The starting design is a 64-residue minibinder of three helices, modelled against a GyrI-like domain-containing protein from a Chloroflexota bacterium. Every structure and effect described here is a computed prediction, not a measurement.

Target sequence: MTQEQHFQFELITWGQARPIVFVRTRTPVEALPAVIGEAYGRIMPHVSAQGVEAVEPPYVAYFNDDMADMDVEIGVVISKAIPGQGDIQVGELPAGQVAACMYKGPYNGVGVAHDALMQWAKAEGHTITGVAYEFYISDPEETAPEDLLTQICHPLAAG

Starting binder: MSILFMMRIMVQMIMSNYGPEEAYEILKNMRDLLMEYYDPVKDKEDYEKAMEFLETKMKKLKQQ

Predicted structure:
Amino acid sequence: MTQEQHFQFELITWGQARPIVFVRTRTPVEALPAVIGEAYGRIMPHVSAQGVEAVEPPYVAYFNDDMADMDVEIGVVISKAIPGQGDIQVGELPAGQVAACMYKGPYNGVGVAHDALMQWAKAEGHTITGVAYEFYISDPEETAPEDLLTQICHPLAAG
Amino acid sequence: MSILFMMRIMVQMIMSNYGPEEAYEILKNMRDLLMEYYDPVKDKEDYEKAMEFLETKMKKLKQQ
């Protein structure tokens, strides 16, 4: 029988002063896992060398919906702002209202949660800015693929 | 969040999307990047656990 994916949609508020370190790049979707891994292979030594900590789960943000040429930000929230280095950039997560839900399942199935969250936010009268975030919560060495948790977040425009 | 936790996530993404030869090369590149830029005076234990994890996965992939 069909499994059921029950989403709990919520509005949350992202505060200010959540500094990030990230790589921003373009990639077709087929290369995305490799691009993400390479980016974190460069990001994490920089974070360590600067003496700060990653304080939230790693994230990927999507700035368009063109799977042949995805505009992606690969990053992590850090304990305090640090300087960039080469193509490792720095900034802050956007502040404001965000539509969010938790996706449970293998990473490649996350699109269902994005679609459902977008539909819910629009039905509630919100305007999606067009940026989508995925935060990877579960430890895959302790969690079966069907039980992996990924937080999905879509920033909303001010009303 | 530790380097080890981050590596576990990235390895899961890579191994679930690529065959063993391609996954091996991607993990090797990640290991090489970590080795080149890591400051072993800081986070030595986390670095060593992450390297051990990567090398264990690379060895398993090579045997396929």

The binder's first helix lies across a largely nonpolar patch that includes target I36, Y40, M44, P58, Y107 and Y136. Its second helix follows the target helix that runs through A34, G41 and P45. At an acidic edge, binder R8 and K57 form salt bridges with target D139 and E141, respectively. Each variant is compared with the template, the best design up to that point.

## Positions 9 and 12

What does I9M/Q12N do to the first helix? Predicted binding is greatly reduced. Binder M9 still touches target P58 and Y136, but trades P140 for Y40, while the shorter N12 no longer reaches target Y107. Binder M10 also loses some of its packing. The branched isoleucine and longer glutamine may fit this surface better, though their shares cannot be separated.

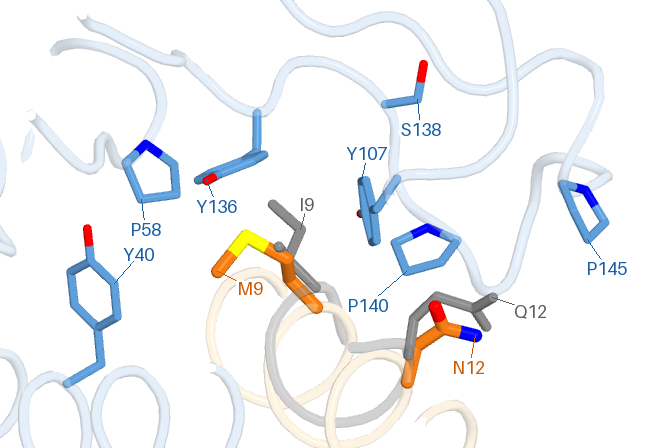
I9M/Q12N, with old side chains in gray, new ones in orange and target residues, including Y40, P58, Y107 and P140, in blue. Dashes in these pictures mark polar contacts in a single prediction; the description keeps to bonds found in a majority of the models.

## Four aromatic positions

How does F5Y/Y18E/Y37F/F53P fare? Predicted affinity falls steeply, and the variant cannot be placed on the target with confidence. In the template, binder Y18 rests on target P33 and A34 and hydrogen bonds to the target backbone, while binder F53 lies against target E141. Removing the Y18 ring or putting proline into the third helix could each be costly, but neither is tested alone.

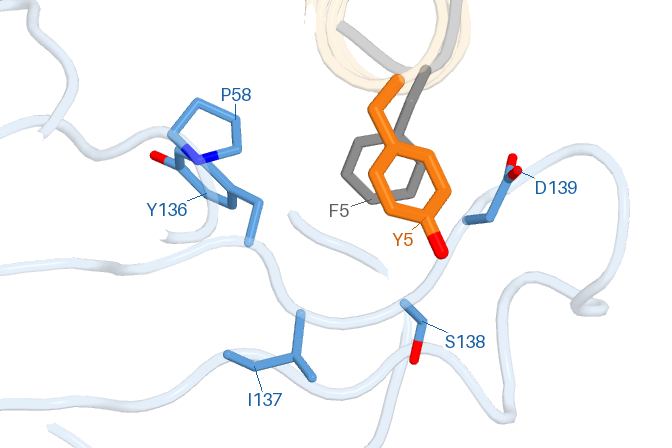
F5Y near target P58, Y136, S138 and D139.

## Position 33

Does L33I make a difference? Predicted binding is unchanged. The isoleucine keeps the leucine's contacts with target G41 and R42 and gives up the one with E38. Either branching pattern seems to cover this stretch of helix adequately, and the template keeps L33.

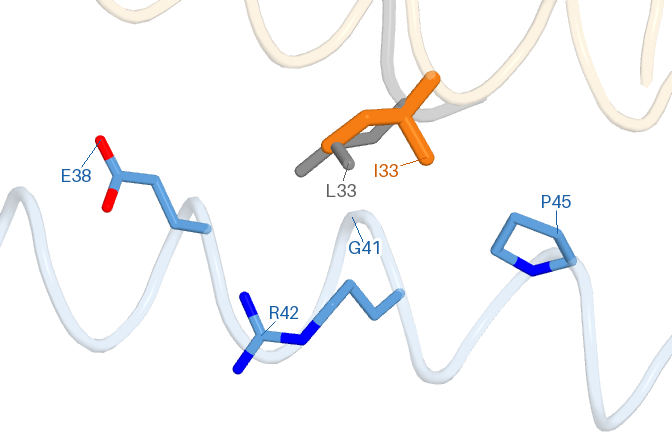
L33I beside target E38, G41 and R42.

## Position 29

What comes of lengthening an amide with N29Q? The edit is predicted to be neutral. Binder N29 only grazes target E38, and Q29 finds no lasting partner, so there is apparently little to lose. The edit is not retained.

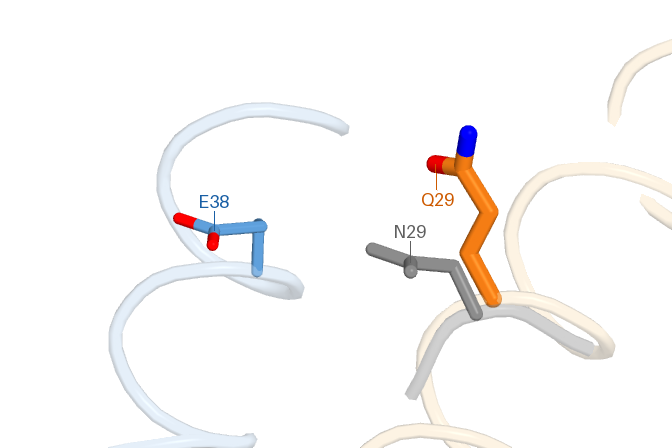
N29Q and target E38.

## Positions 8, 17, 53 and 57

What happens with R8E/N17L/F53I/K57L? The predicted effect is strongly negative, and no reliable binding arrangement emerges. The edits remove the basic side chains that paired with target D139 and E141, and E8 brings a negative charge to that acidic loop. Repulsion is a plausible cause, although the residues touching target P33 and E141 from binder positions 17 and 53 change too.

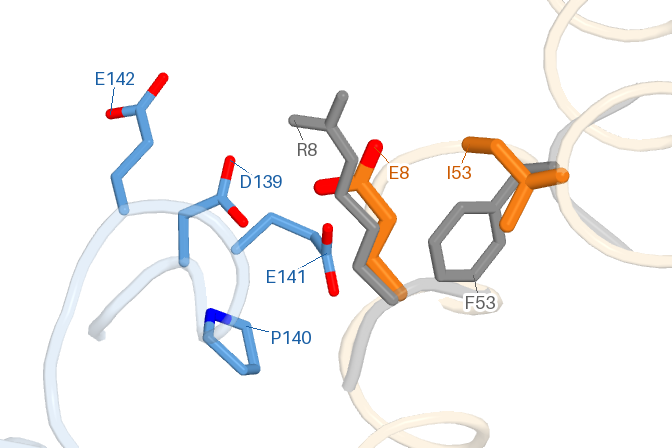
R8E and F53I near target D139, P140, E141 and E142, with the variant laid onto the earlier design's pose.

## Position 1

How does the binder respond to M1Y? Predicted affinity rises. The tyrosine preserves the backbone hydrogen bond to target A54 and the contacts with A54, E56 and P57, and adds V55. Its broad ring probably covers this loop more fully than methionine does. Elsewhere, binder F5 gains target P58, and binder N29 and M30 engage target E38. This variant becomes the template.

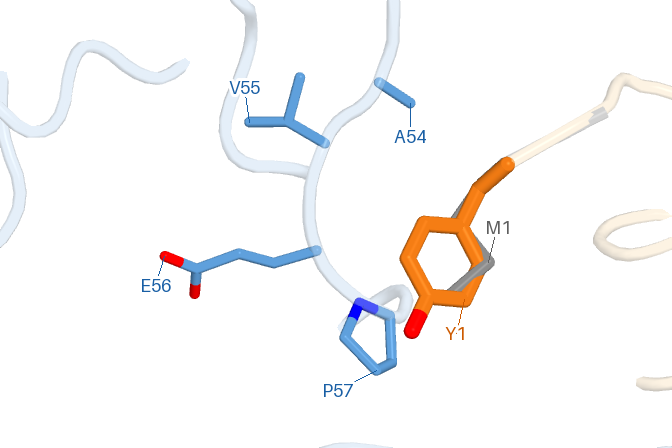
M1Y at target A54, V55, E56 and P57.

## An acid at the N-terminus

What about Y1D at the same position? Predicted affinity decreases sharply. D1 makes no persistent contact with the target, so both the ring packing and the backbone hydrogen bond vanish, as do the recent contacts with target E38. A short, charged side chain offers little nonpolar surface and may be repelled by target E56.

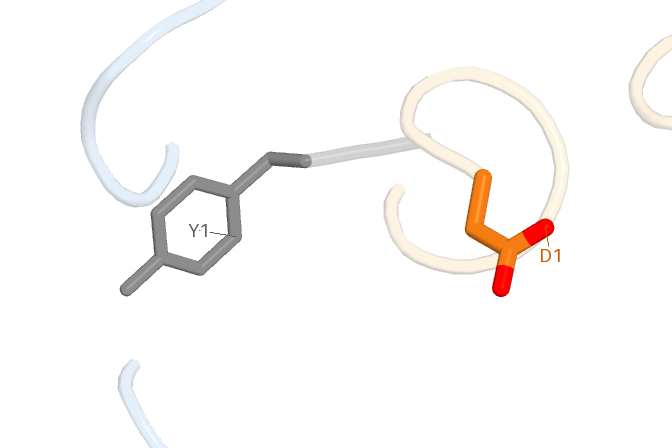
Y1D, with the old binder laid onto the new pose and no target residue close enough to be drawn.

## Position 13

Where does M13H leave the design? Predicted binding is reduced. Binder M13 nestles among target I36, Y107 and Y136, whereas histidine touches the tyrosines but misses I36. This hydrophobic spot seems to suit a flexible, nonpolar chain better than a rigid, polar ring.

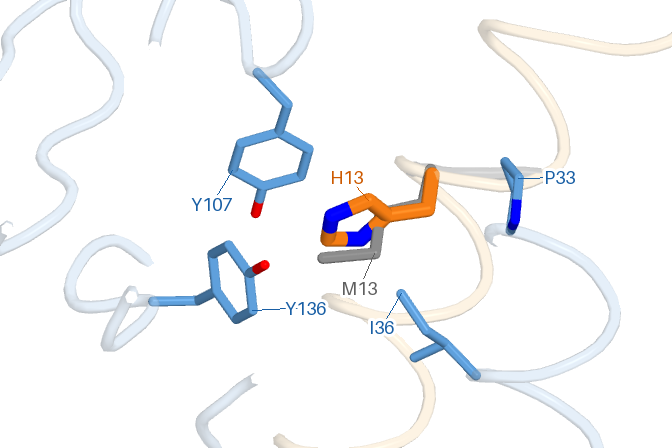
M13H among target P33, I36, Y107 and Y136.

## A branched chain at the N-terminus

What is the effect of Y1I? It is predicted to be deleterious, though less so than aspartate. Isoleucine holds the backbone hydrogen bond to target A54 but, like the original methionine, misses V55, and binder F5 loses target P58. Small gains elsewhere do not appear to compensate. The comparison suggests that a nonpolar residue keeps the terminus seated, while tyrosine's ring adds useful coverage.

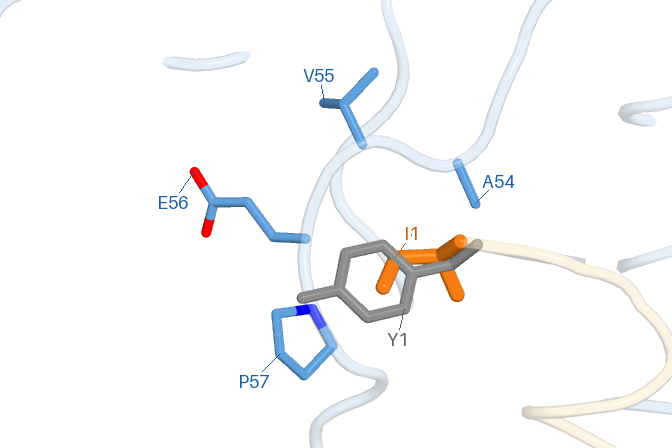
Y1I at target A54, V55, E56 and P57.

## Positions 6, 10, 30 and 37

What follows from M6F/M10A/M30I/Y37E? Predicted binding is improved. Binder F6 keeps target M44 and P58 and extends to Y40, A54 and V76. One helical turn away, A10 gives up methionine's contacts with target I36 and Y40 and merely brushes G37. Binder I30 stays on target G37 and E38, and binder E37 stays on target P45.

The ring at position 6 may fill the hydrophobic hollow better, with alanine making room, but no variant isolates either edit. All four enter the template.

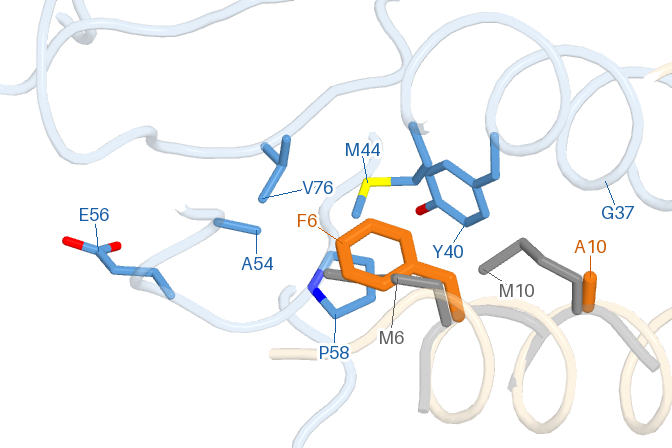
M6F and M10A near target G37, Y40, M44, P58 and V76.

## Positions 5, 26, 30 and 37

How does F5W/I26Q/I30E/E37D compare? Predicted affinity drops a long way. Binder W5 touches target S138 and D139 but loses P58. The new residues on the second helix keep their partners, and binder E30 even hydrogen bonds to the backbone of target E38, yet binder L34 comes away from target G41 and P45. Replacing two isoleucines with polar residues, one an acid beside target E38, may loosen this helix, and the bulkier W5 may contribute.

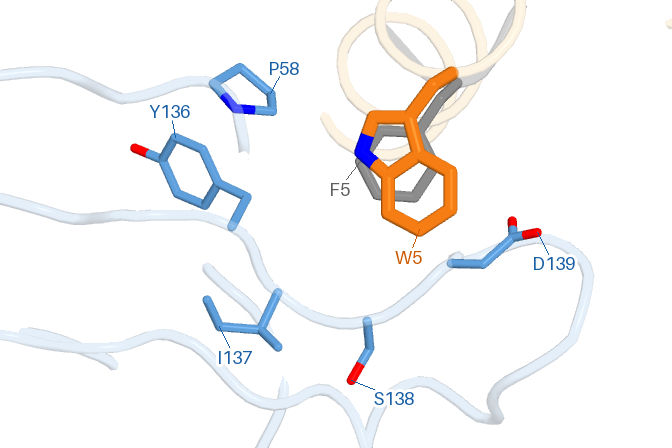
F5W near target P58, S138 and D139.

## Positions 18 and 30

What does Y18T/I30P bring? The pair is predicted to be highly deleterious, leaving the binder's placement uncertain. Threonine is probably too short to reproduce binder Y18's hydrogen bond to the backbone of target E30 or its cover of P33 and A34. Proline, which lacks a backbone NH, could distort the second helix where it meets target G37 and E38. Either edit might explain the result.

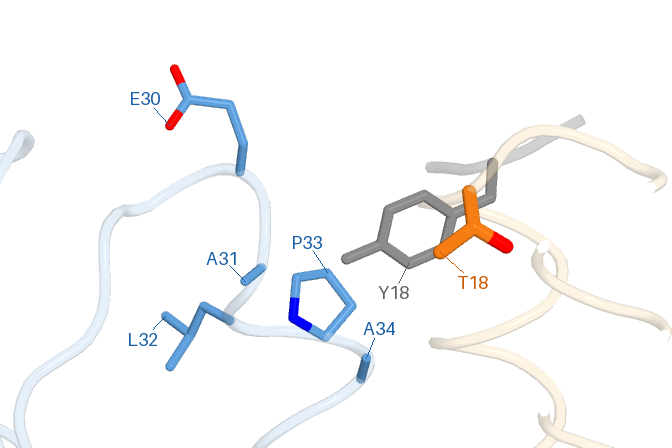
Y18T near target E30, P33 and A34, with the variant laid onto the earlier design's pose.

## Positions 3, 5, 9 and 38

And I3D/F5W/I9V/Y38D? Predicted binding is much reduced. Binder D3 puts a charge against the nonpolar target M44, and binder D38 loses the tyrosine's hold on target P45 and S48. This time W5 keeps target P58 but leaves S138 and D139, while V9 retains its contacts and adds target Y107. The aspartates look poorly matched to these surfaces, though the loss cannot be assigned to one edit.

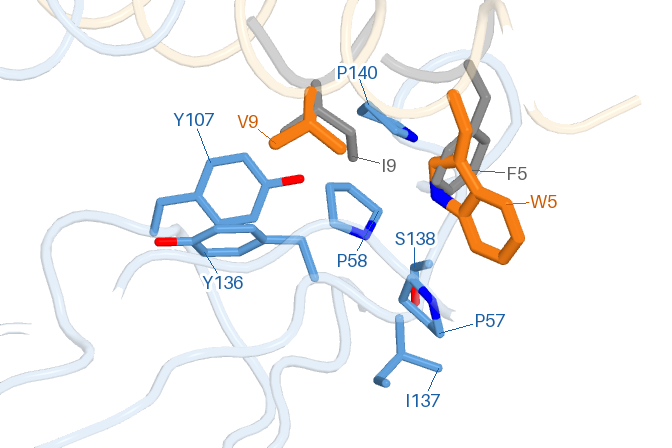
F5W and I9V near target P58, Y107, Y136 and P140.

## Positions 3 and 38

How does I3L/Y38W turn out? Predicted affinity increases. Binder L3 rests on target M44 as isoleucine did, and binder W38 keeps target P45 and S48 while also reaching M44. The larger indole plausibly covers more of this helix face, although leucine may share the credit. Both edits are carried into the template.

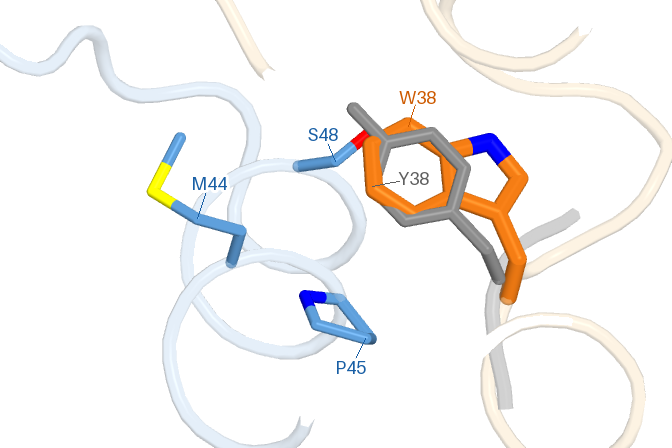
Y38W against target M44, P45 and S48.

## Position 53

Does the hydroxyl added by F53Y matter? Predicted affinity holds level. Binder Y53 still lies against target E141 and now hydrogen bonds to it. At an exposed edge, such a bond may simply replace one with water. F53 stays in the template.

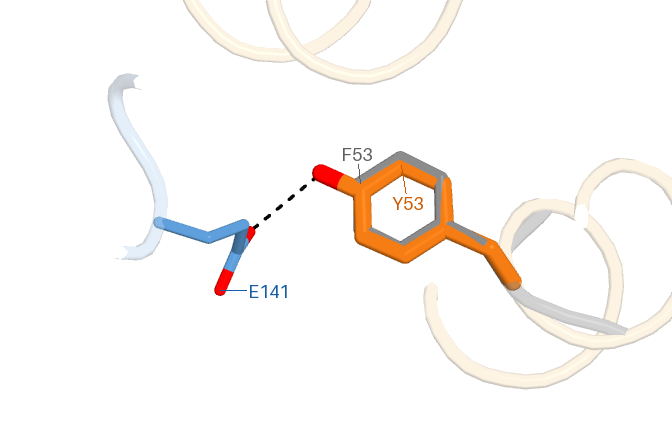
F53Y beside target E141.

## Positions 53 and 57

What results from F53H/K57H? The predicted effect is neutral. Binder H53 maintains contact with target E141, while H57 loses the lysine's salt bridge and has no regular partner. That bridge therefore seems dispensable here, perhaps because it is exposed to solvent. The template stays as it is.

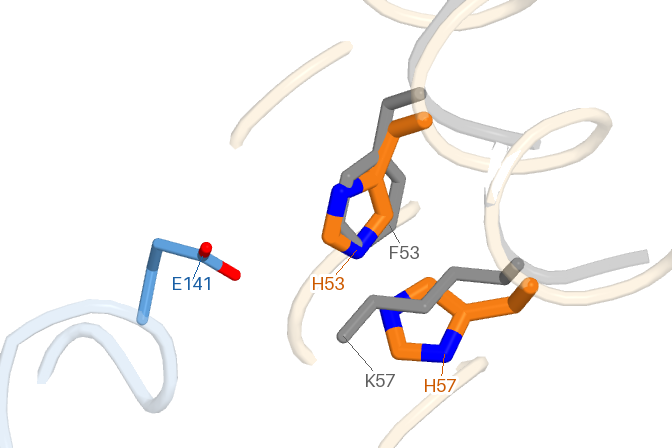
F53H/K57H near target E141.

## The resulting design

The best design is the variant produced by I3L/Y38W, which differs from the start by M1Y/I3L/M6F/M10A/M30I/Y37E/Y38W. Its predicted binding is greatly improved over the starting design, and its interface is modelled with confidence.

Final binder: YSLLFFMRIAVQMIMSNYGPEEAYEILKNIRDLLMEEWDPVKDKEDYEKAMEFLETKMKKLKQQ

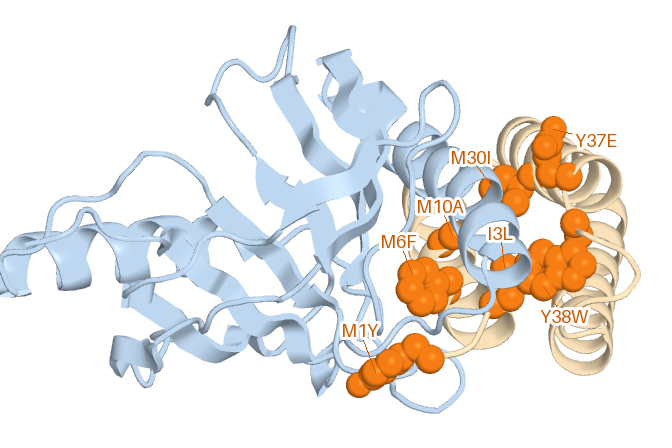
The whole final complex, with the target in pale blue, the binder in pale orange and side chains that differ from the start as orange spheres.

The predictions favor broad nonpolar coverage of this target. Single edits give the clearest support to tyrosine at binder position 1, over the target loop from A54 to P57, and to methionine over histidine at position 13, among target I36, Y107 and Y136. Combined edits favor phenylalanine at binder position 6, paired with alanine at 10, in the hollow around target Y40, M44 and P58. They also favor leucine at 3 and tryptophan at 38 around target M44.

Binder F5, I9, Q12, Y18, I26 and I30 appear worth keeping, as does the positive R8 opposite target D139, although they are lost only in combined edits. Binder positions 29, 33, 53 and 57 tolerate the modest changes tried, and an extra hydrogen bond to target E141 brings no predicted gain.

The predictions argue against aspartate at position 1 and, less directly, against acids facing nonpolar patches or the target's acidic loop, prolines within the helices, tryptophan at position 5 and loss of the ring at position 18.